The target is an ArnR1-like winged helix-turn-helix domain-containing protein from Methanobrevibacter arboriphilus, possibly just one domain of the full protein. Its binding site spans helix, strand and loop residues and combines hydrophobic and charged side chains.

Target sequence: MDIKKDFHNEISFIKAGKYRSLIISDINDKFKTPTEISKSLKIPMRETSRALKELKDHDILEVLDETVKKGRLYKLTPKGFEILKILKNNKYF

The binder is a 121-residue nanobody (VHH) with this starting sequence: EVQLVESGGGTVQPGGSLRLSCEVSGTGFIPYRWGWDRQAPGKQRELVATIRTSGITDYADSVKGRFAISRDKDKNTVYLEMNNLKPEDTAVYYCDVESYNRETRVASRSWGQGTQVTVSS

The two are predicted to dock like this:
Amino acid sequence: MDIKKDFHNEISFIKAGKYRSLIISDINDKFKTPTEISKSLKIPMRETSRALKELKDHDILEVLDETVKKGRLYKLTPKGFEILKILKNNKYF
Amino acid sequence: EVQLVESGGGTVQPGGSLRLSCEVSGTGFIPYRWGWDRQAPGKQRELVATIRTSGITDYADSVKGRFAISRDKDKNTVYLEMNNLKPEDTAVYYCDVESYNRETRVASRSWGQGTQVTVSS
């Protein structure tokens, strides 16, 4: 039974980045563009875009429409939601 | 508004195959997750299969290896290929789409009216 996934590698990955946990928490159950995230967290666009790409590459985030170049909407994947729950339950925020 | 038109249901013998189709239409929305649910008489609706924009699929354990979900992006259509059908697969099958409305900034989930699949001798 795979009811308790620990995601050790993913949690280490998120903690290794300066903004990764903040971005996951800011998106939560919403749909946000890089500009919206950058403004909400007061993170420079360059750093925001880098973190979003890294989180997407790890299947923590996904883009609603892969053909869009500007104003891409990001959401948490199911994996991303599970990780956010673990981080909140363990008070990593 | 999202509109969903299902087709392909019918009656087959055990071991048979069916291919369900769902054409997704409408304006002002961005679909990002497609799926099929089913509901047998007296039972709860259950998720059968999903496909995400990335192409990643997921299946209920009861249908793994027998059912395959796919989409044709050009036709805005999602399919469910059902093979080796069993009597317990008898149900109304619903096309299931999650979409985002850019104007209202709200996501919603929509189902079609359903198509009957009956597996009996």

Residues are numbered sequentially along each chain, not by an antibody scheme. All structures and effects on binding are computed predictions, not measurements.

At the start, binder Tyr32 in CDR1 lies against target Phe31, Leu64 and Lys75. In CDR3, Tyr100 rests on target Phe31, Leu64 and Leu73, Ala107 touches target Phe31, and Arg105 forms a salt bridge with target Glu36. Arg52 in CDR2 pairs with target Asp59 and Glu62, while Arg33 in CDR1 pairs with the same glutamate but sits near the like charge of target Lys75. Each variant is made from and compared with the reference, the best design so far.

## Variant 1: Y32R

Y32R gives a far poorer predicted binder. Binder Tyr32 lays its ring against target Phe31, Leu64 and Lys75, whereas with arginine the nanobody has no reliable placement. A flexible cation probably suits neither the hydrophobic residues nor the neighbouring lysine.

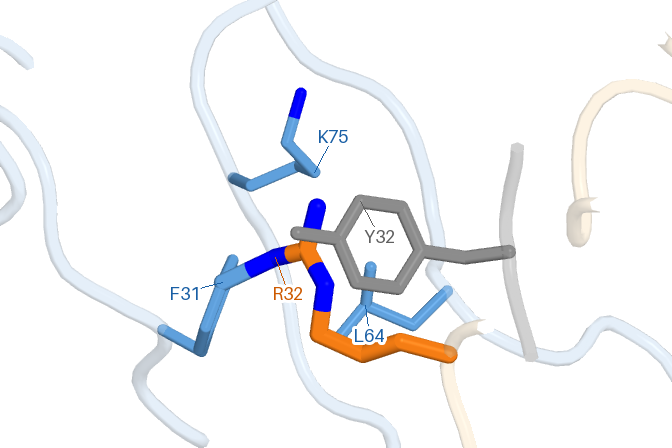
Y32R beside target Phe31, Leu64 and Lys75, with the old side chain in gray, the new one in orange and target residues in blue. Each close-up shows one of several predicted models, with close polar atoms joined by dashes; the description keeps to bonds found in a majority of the models.

## Variant 2: S108A

With S108A, the modelled interface deteriorates. Ser108 in CDR3 makes no consistent contact with the target, yet removing its hydroxyl leaves the binding mode uncertain. The contacts do not explain this, although an effect on loop shape is possible.

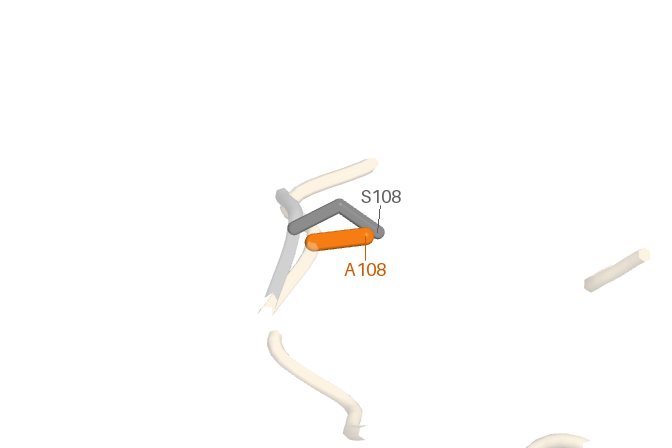
S108A laid onto the earlier design's pose, with no target residue close enough to draw.

## Variant 3: Y100V

Y100V makes a better predicted binder and becomes the reference. Valine at this CDR3 position keeps the tyrosine's contacts with target Phe31 and Leu64 and gives up target Leu73. A compact hydrophobic side chain may fit this patch more comfortably than a large phenol, even though it reaches less of the surface.

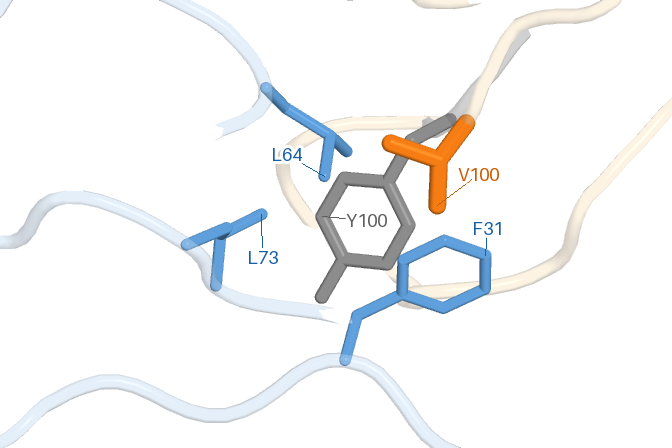
Y100V with target Phe31, Leu64 and Leu73.

## Variant 4: T53D/V100Y

The modelled interface deteriorates sharply with T53D/V100Y. In the reference, Thr53 in CDR2 hydrogen-bonds to the backbone of target Leu64, and binder Val100 sits on target Phe31 and Leu64. The variant has no dependable pose. Restoring tyrosine undoes the previous gain, but the size of the drop suggests that aspartate also costs something, perhaps by bringing negative charge to an acidic stretch of the target.

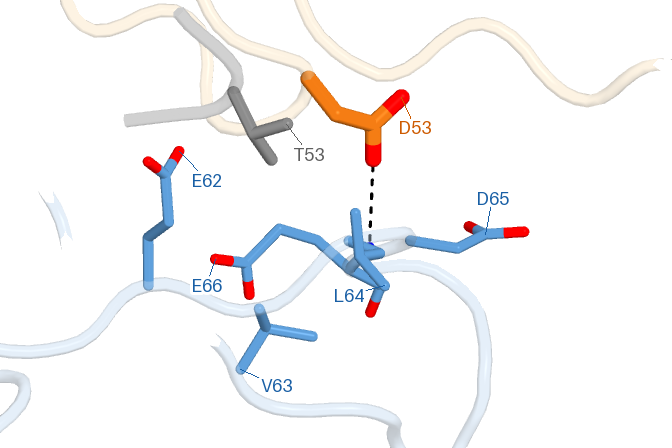
T53D with target Glu62, Val63, Leu64, Asp65 and Glu66.

## Variant 5: S54N/A107T

S54N/A107T is a poorer predicted binder. In CDR2, Asn54 gains a hydrogen bond to target Asp59 where serine had no lasting contact, and in CDR3, Thr107 touches target Phe31 as alanine did. Meanwhile binder Thr53 loses its bond to the backbone of target Leu64. Either mutation could be shifting the fit, and their effects cannot be separated.

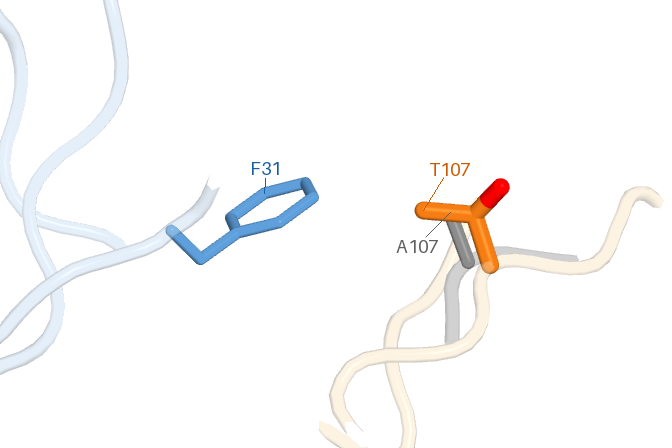
A107T next to target Phe31.

## Variant 6: S54K/V100I

Predicted binding weakens with S54K/V100I. Binder Lys54 reaches the backbone of target Lys56 with a hydrogen bond that serine lacked, and binder Ile100 keeps valine's contacts with target Phe31 and Leu64. No lost contact accounts for the decline, and neither mutation can be singled out.

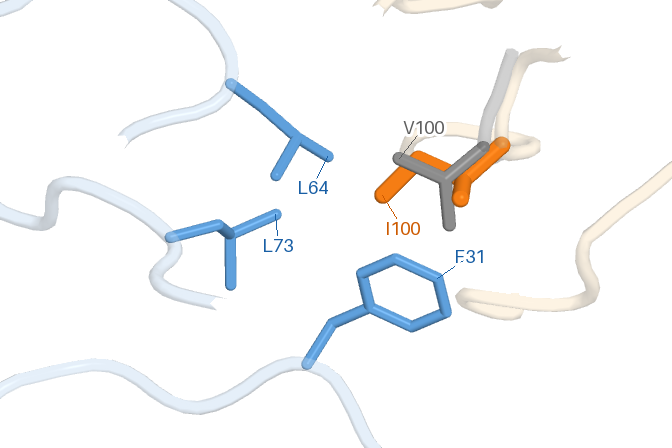
V100I with target Phe31, Leu64 and Leu73.

## Variant 7: I30H/I56Y

I30H/I56Y yields a poorer predicted binder. Ile30 in CDR1 rests on target Leu64, whereas histidine only grazes target Asp65. Ile56 in CDR2 lies against target Asp59, which tyrosine scarcely reaches.

Elsewhere, binder Arg52 gains packing against target Glu62, and binder Arg102 hydrogen-bonds to the backbone of target Gly71 and leans on target Leu73. These additions apparently fail to make up for looser packing at the mutated positions.

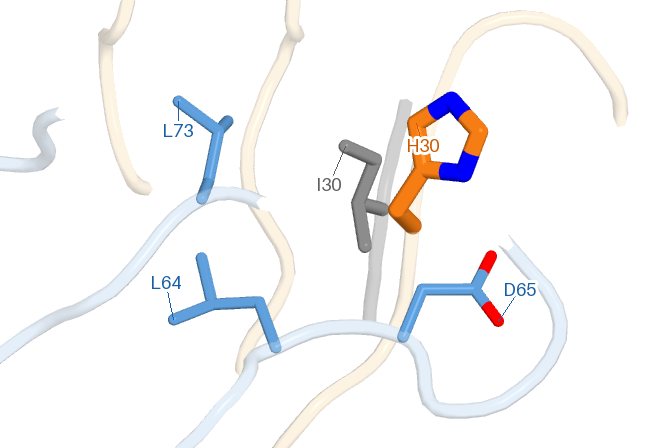
I30H with target Leu64, Asp65 and Leu73.

## Variant 8: R52Y/V100L

Under R52Y/V100L, the modelled interface deteriorates. Binder Arg52 forms salt bridges with target Asp59 and Glu62 and touches target Thr77, while tyrosine offers only packing against target Pro78. Binder Leu100 has the same partners as valine.

Binder Thr53 and the backbone of Ser54 now hydrogen-bond to target Glu62, and Thr53 releases the backbone of target Leu64. Neutral hydrogen bonds may be a weak substitute for charge pairing here, though the leucine could also contribute.

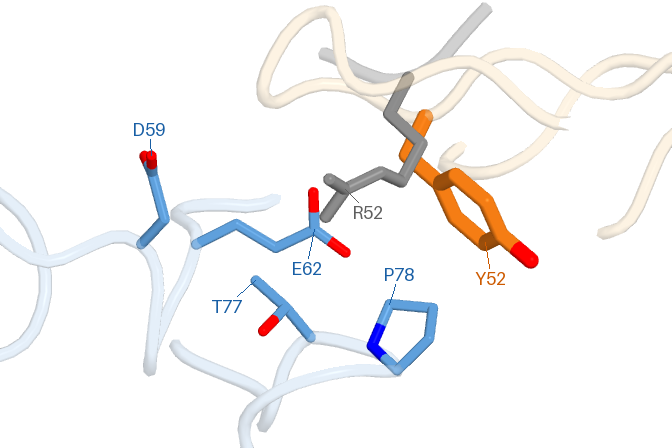
R52Y with target Asp59, Glu62, Thr77 and Pro78.

## Variant 9: R33H/S54R

The modelled interface improves with R33H/S54R, and both mutations join Y100V in the reference. Binder Arg33, despite its salt bridge in the starting design, has no stable target contact once Y100V is present. Histidine in its place hydrogen-bonds to target Glu62 and sits against target Pro78.

Binder Arg54 replaces an unengaged serine, lying along target Lys56 and hydrogen-bonding to its backbone. Binder Thr53 also moves its hydrogen bond from the backbone of target Leu64 to that of Val63. A short polar ring and a long hydrogen-bond donor each seem suited to their spots, but the gain belongs to the pair.

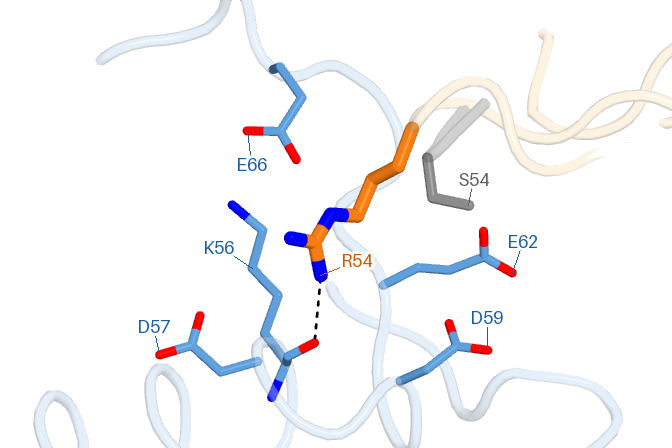
S54R with target Lys56, Asp57, Asp59, Glu62 and Glu66.

## Variant 10: Y32F/R105L

Y32F/R105L is a poorer predicted binder than the new reference. Binder Phe32 preserves the ring contacts with target Phe31, Leu64 and Lys75. Binder Arg105 pairs with target Glu36, hydrogen-bonds to the backbone of target Phe31 and rests on target Leu73, whereas leucine merely brushes Phe31 and Leu73. Losing the arginine's polar contacts is the likelier cause, although a role for the tyrosine hydroxyl is not excluded.

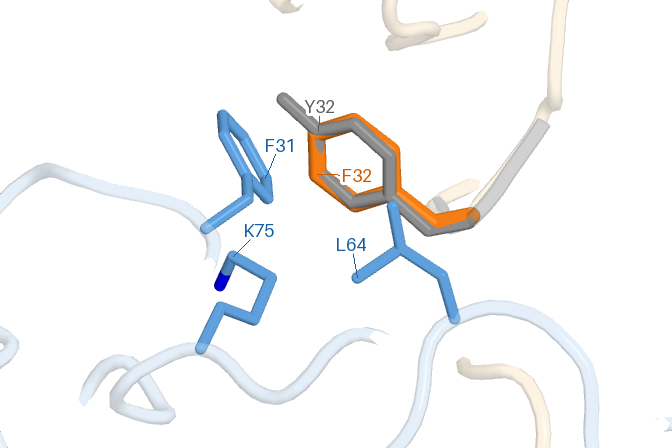
Y32F with target Phe31, Leu64 and Lys75.

## Variant 11: Y32E

Y32E makes the modelled interface much worse. The ring that covers target Phe31, Leu64 and Lys75 is gone, and no convincing complex emerges. Glutamate could in principle pair with the lysine, but it is probably a poor cover for the hydrophobic residues, and target Glu62 is nearby.

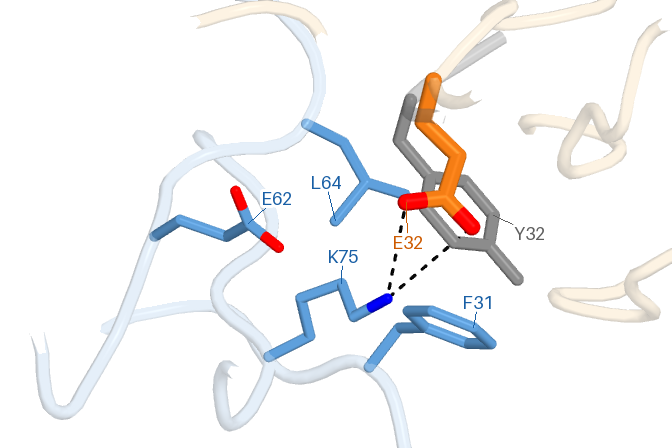
Y32E with target Phe31, Glu62, Leu64 and Lys75.

## Variant 12: V100K/A107S

V100K/A107S produces a far poorer predicted binder. In the reference, binder Val100 and Ala107 both touch target Phe31, and the valine also meets target Leu64. With lysine and serine, the nanobody cannot be placed with confidence. Both mutations put polar groups against a nonpolar patch, where shedding their water is likely to be costly.

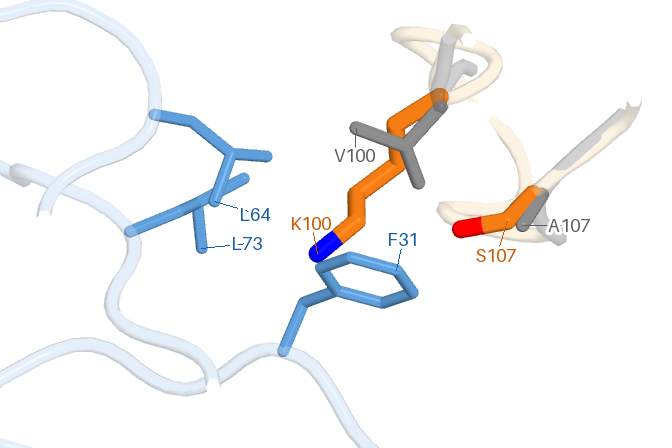
V100K/A107S laid onto the earlier design's pose, with target Phe31, Leu64 and Leu73.

## Variant 13: Y32W

With Y32W, the nanobody is a poorer predicted binder. Tryptophan still covers target Phe31, Leu64 and Lys75, but the adjacent binder His33 loses its hydrogen bond to target Glu62 and its contact with Pro78. The larger ring seems to keep its own partners at the price of displacing its neighbour.

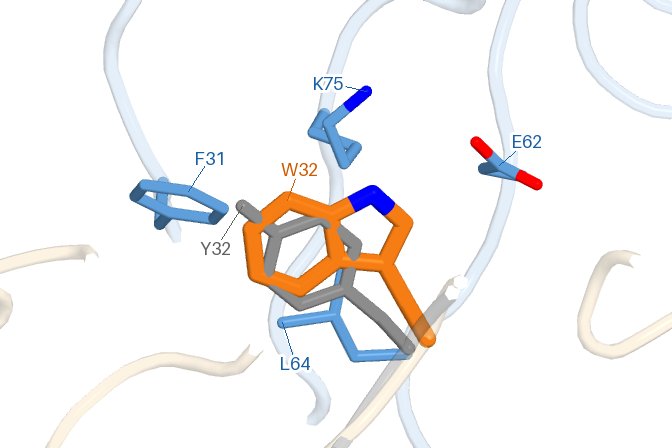
Y32W with target Phe31, Glu62, Leu64 and Lys75.

## Variant 14: R54Y/R105V

R54Y/R105V causes a large deterioration in the modelled interface. In the reference, binder Arg54 holds target Lys56, and binder Arg105 engages target Phe31, Glu36 and Leu73. Without these arginines, the prediction settles on no trustworthy arrangement. Removing long, charged hydrogen-bond donors from CDR2 and CDR3 at once plausibly loosens both loops' hold, though each mutation's share is unknown.

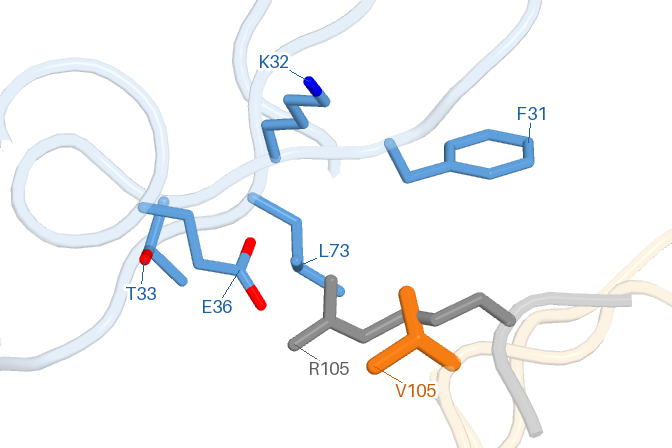
R105V with target Phe31, Lys32, Thr33, Glu36 and Leu73.

## Variant 15: R52N

R52N alone gives a much poorer predicted binder. The salt bridges from binder Arg52 to target Asp59 and Glu62 give way to a glancing contact with Glu62, and binder His33 loses its hold on target Glu62 and Pro78. Binder Thr53 picks up a hydrogen bond to target Glu62 and binder Arg54 pairs with target Asp59, without restoring the interface. Asparagine appears to lack both the reach and the charge for this acidic patch.

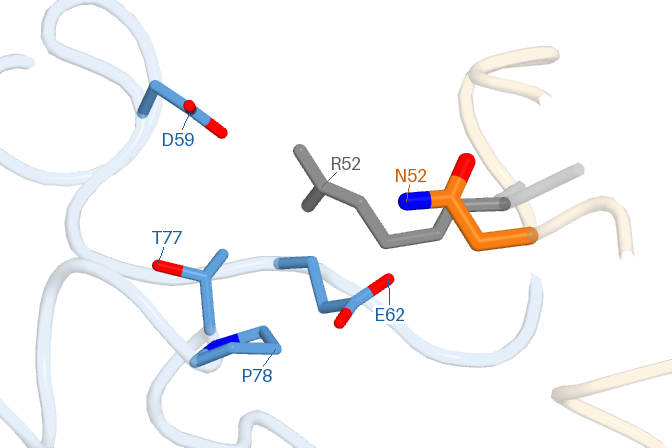
R52N with target Asp59, Glu62, Thr77 and Pro78.

## Variant 16: T53P

T53P improves the modelled interface and is carried forward alongside R33H, S54R and Y100V. Binder Thr53 hydrogen-bonds to the backbone of target Val63 and touches target Leu64. Proline gives up that bond and fits against target Glu62 and Leu64. Its ring may match this surface more closely, and its restricted backbone may steady CDR2 between Arg52 and Arg54.

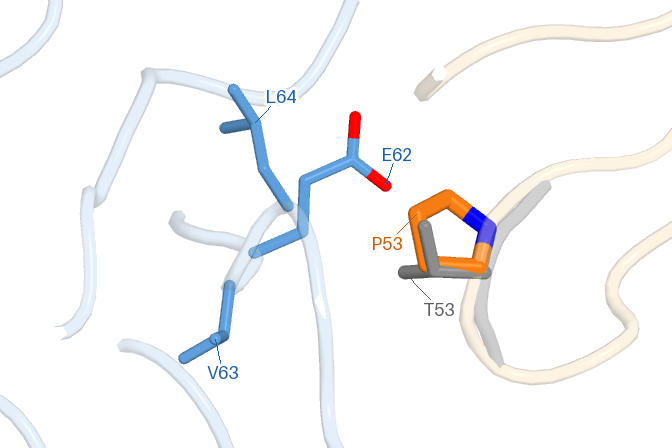
T53P with target Glu62, Val63 and Leu64.

## Variant 17: P53Q

P53Q is a poorer predicted binder. Glutamine stays against target Leu64 and hydrogen-bonds to its backbone, but lacks proline's packing against target Glu62. As with threonine, a bond to the target backbone seems to be worth less here than proline's shape and rigidity.

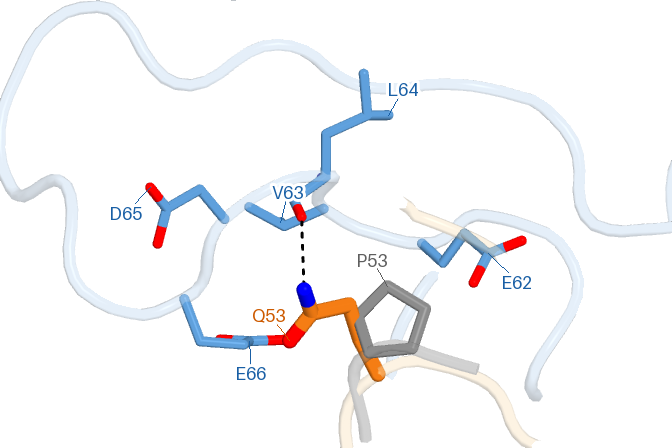
P53Q with target Glu62, Val63, Leu64, Asp65 and Glu66.

## Variant 18: R52N beside Pro53

When R52N is made in the proline-containing reference, the modelled interface deteriorates. Binder Arg52 here pairs with target Asp59 and Glu62 and lies against target Thr77 and Pro78, while asparagine hardly reaches Glu62. Binder His33 keeps its contacts this time and adds packing against target Glu62, which may be why the loss is smaller than in variant 15.

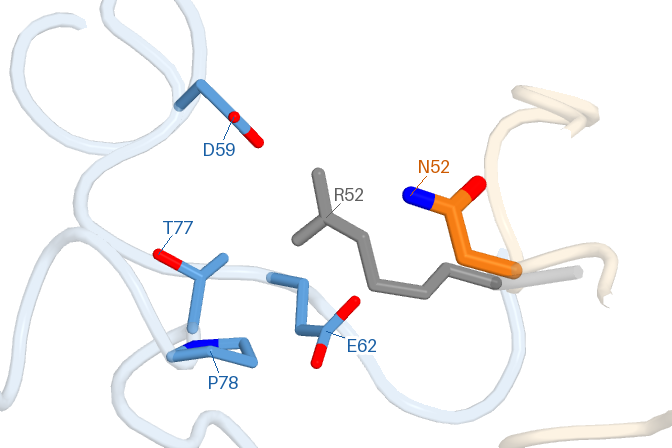
R52N near target Asp59, Glu62, Thr77 and Pro78.

## Variant 19: Y32L

Predicted binding falls steeply with Y32L. Replacing the ring that spans target Phe31, Leu64 and Lys75 leaves the nanobody without a well-defined pose. Since leucine is hydrophobic too, the position probably needs the broad, flat face of an aromatic residue.

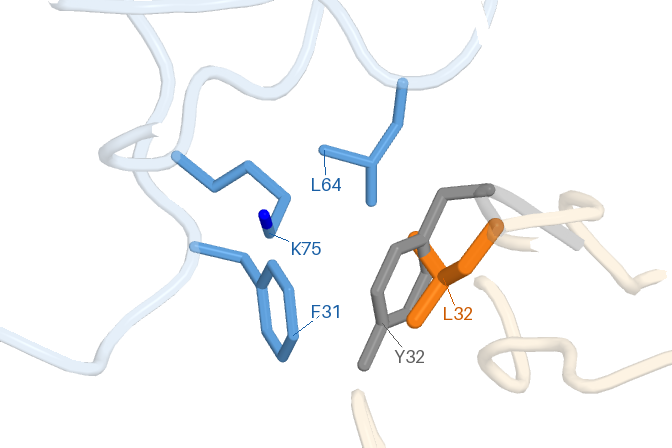
Y32L with target Phe31, Leu64 and Lys75.

## The final design

The best design is variant 16, which carries R33H/T53P/S54R/Y100V. It is a far better predicted binder than the starting nanobody, and its interface is modelled with confidence.

Final sequence: EVQLVESGGGTVQPGGSLRLSCEVSGTGFIPYHWGWDRQAPGKQRELVATIRPRGITDYADSVKGRFAISRDKDKNTVYLEMNNLKPEDTAVYYCDVESVNRETRVASRSWGQGTQVTVSS

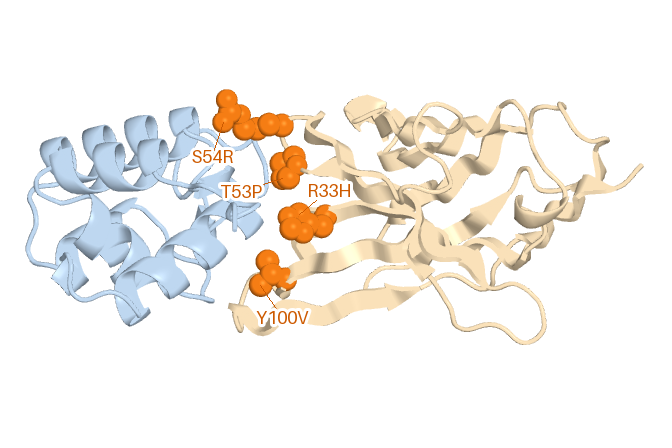
The whole final complex, with the target in pale blue, the binder in pale orange and the side chains that differ from the start as orange spheres.

## What this target wants from a binder

The predictions favor a closely fitted hydrophobic cover over target Phe31 and Leu64, supplied by binder Ile30, Tyr32, Val100 and Ala107. Position 32 does best with tyrosine: tryptophan costs something, arginine, glutamate and leucine cost far more, and phenylalanine is untested on its own. At position 100, compact valine outperforms tyrosine. The other replacements at 30, 100 and 107 all occur in poorer double mutants, so the evidence against each is less direct.

At target Asp59 and Glu62, the predictions favor the length and positive charge of binder Arg52, with rigid Pro53 beside it. Binder His33 and Arg54 are favored as a pair, the first meeting target Glu62 and Pro78 and the second target Lys56. Binder Arg105 ties CDR3 to target Glu36 and the Phe31 backbone and appears worth keeping, although it is only ever changed in combination.

The changes to avoid, on these predictions, are charged or polar groups against the hydrophobic patch, neutral replacements for the interface arginines, and probably an acid at binder position 53. Binder Ser108 is better kept than changed to alanine, despite having no steady partner. An added hydrogen bond is not enough reason to keep a mutation, since several variants gain one and are still poorer predicted binders.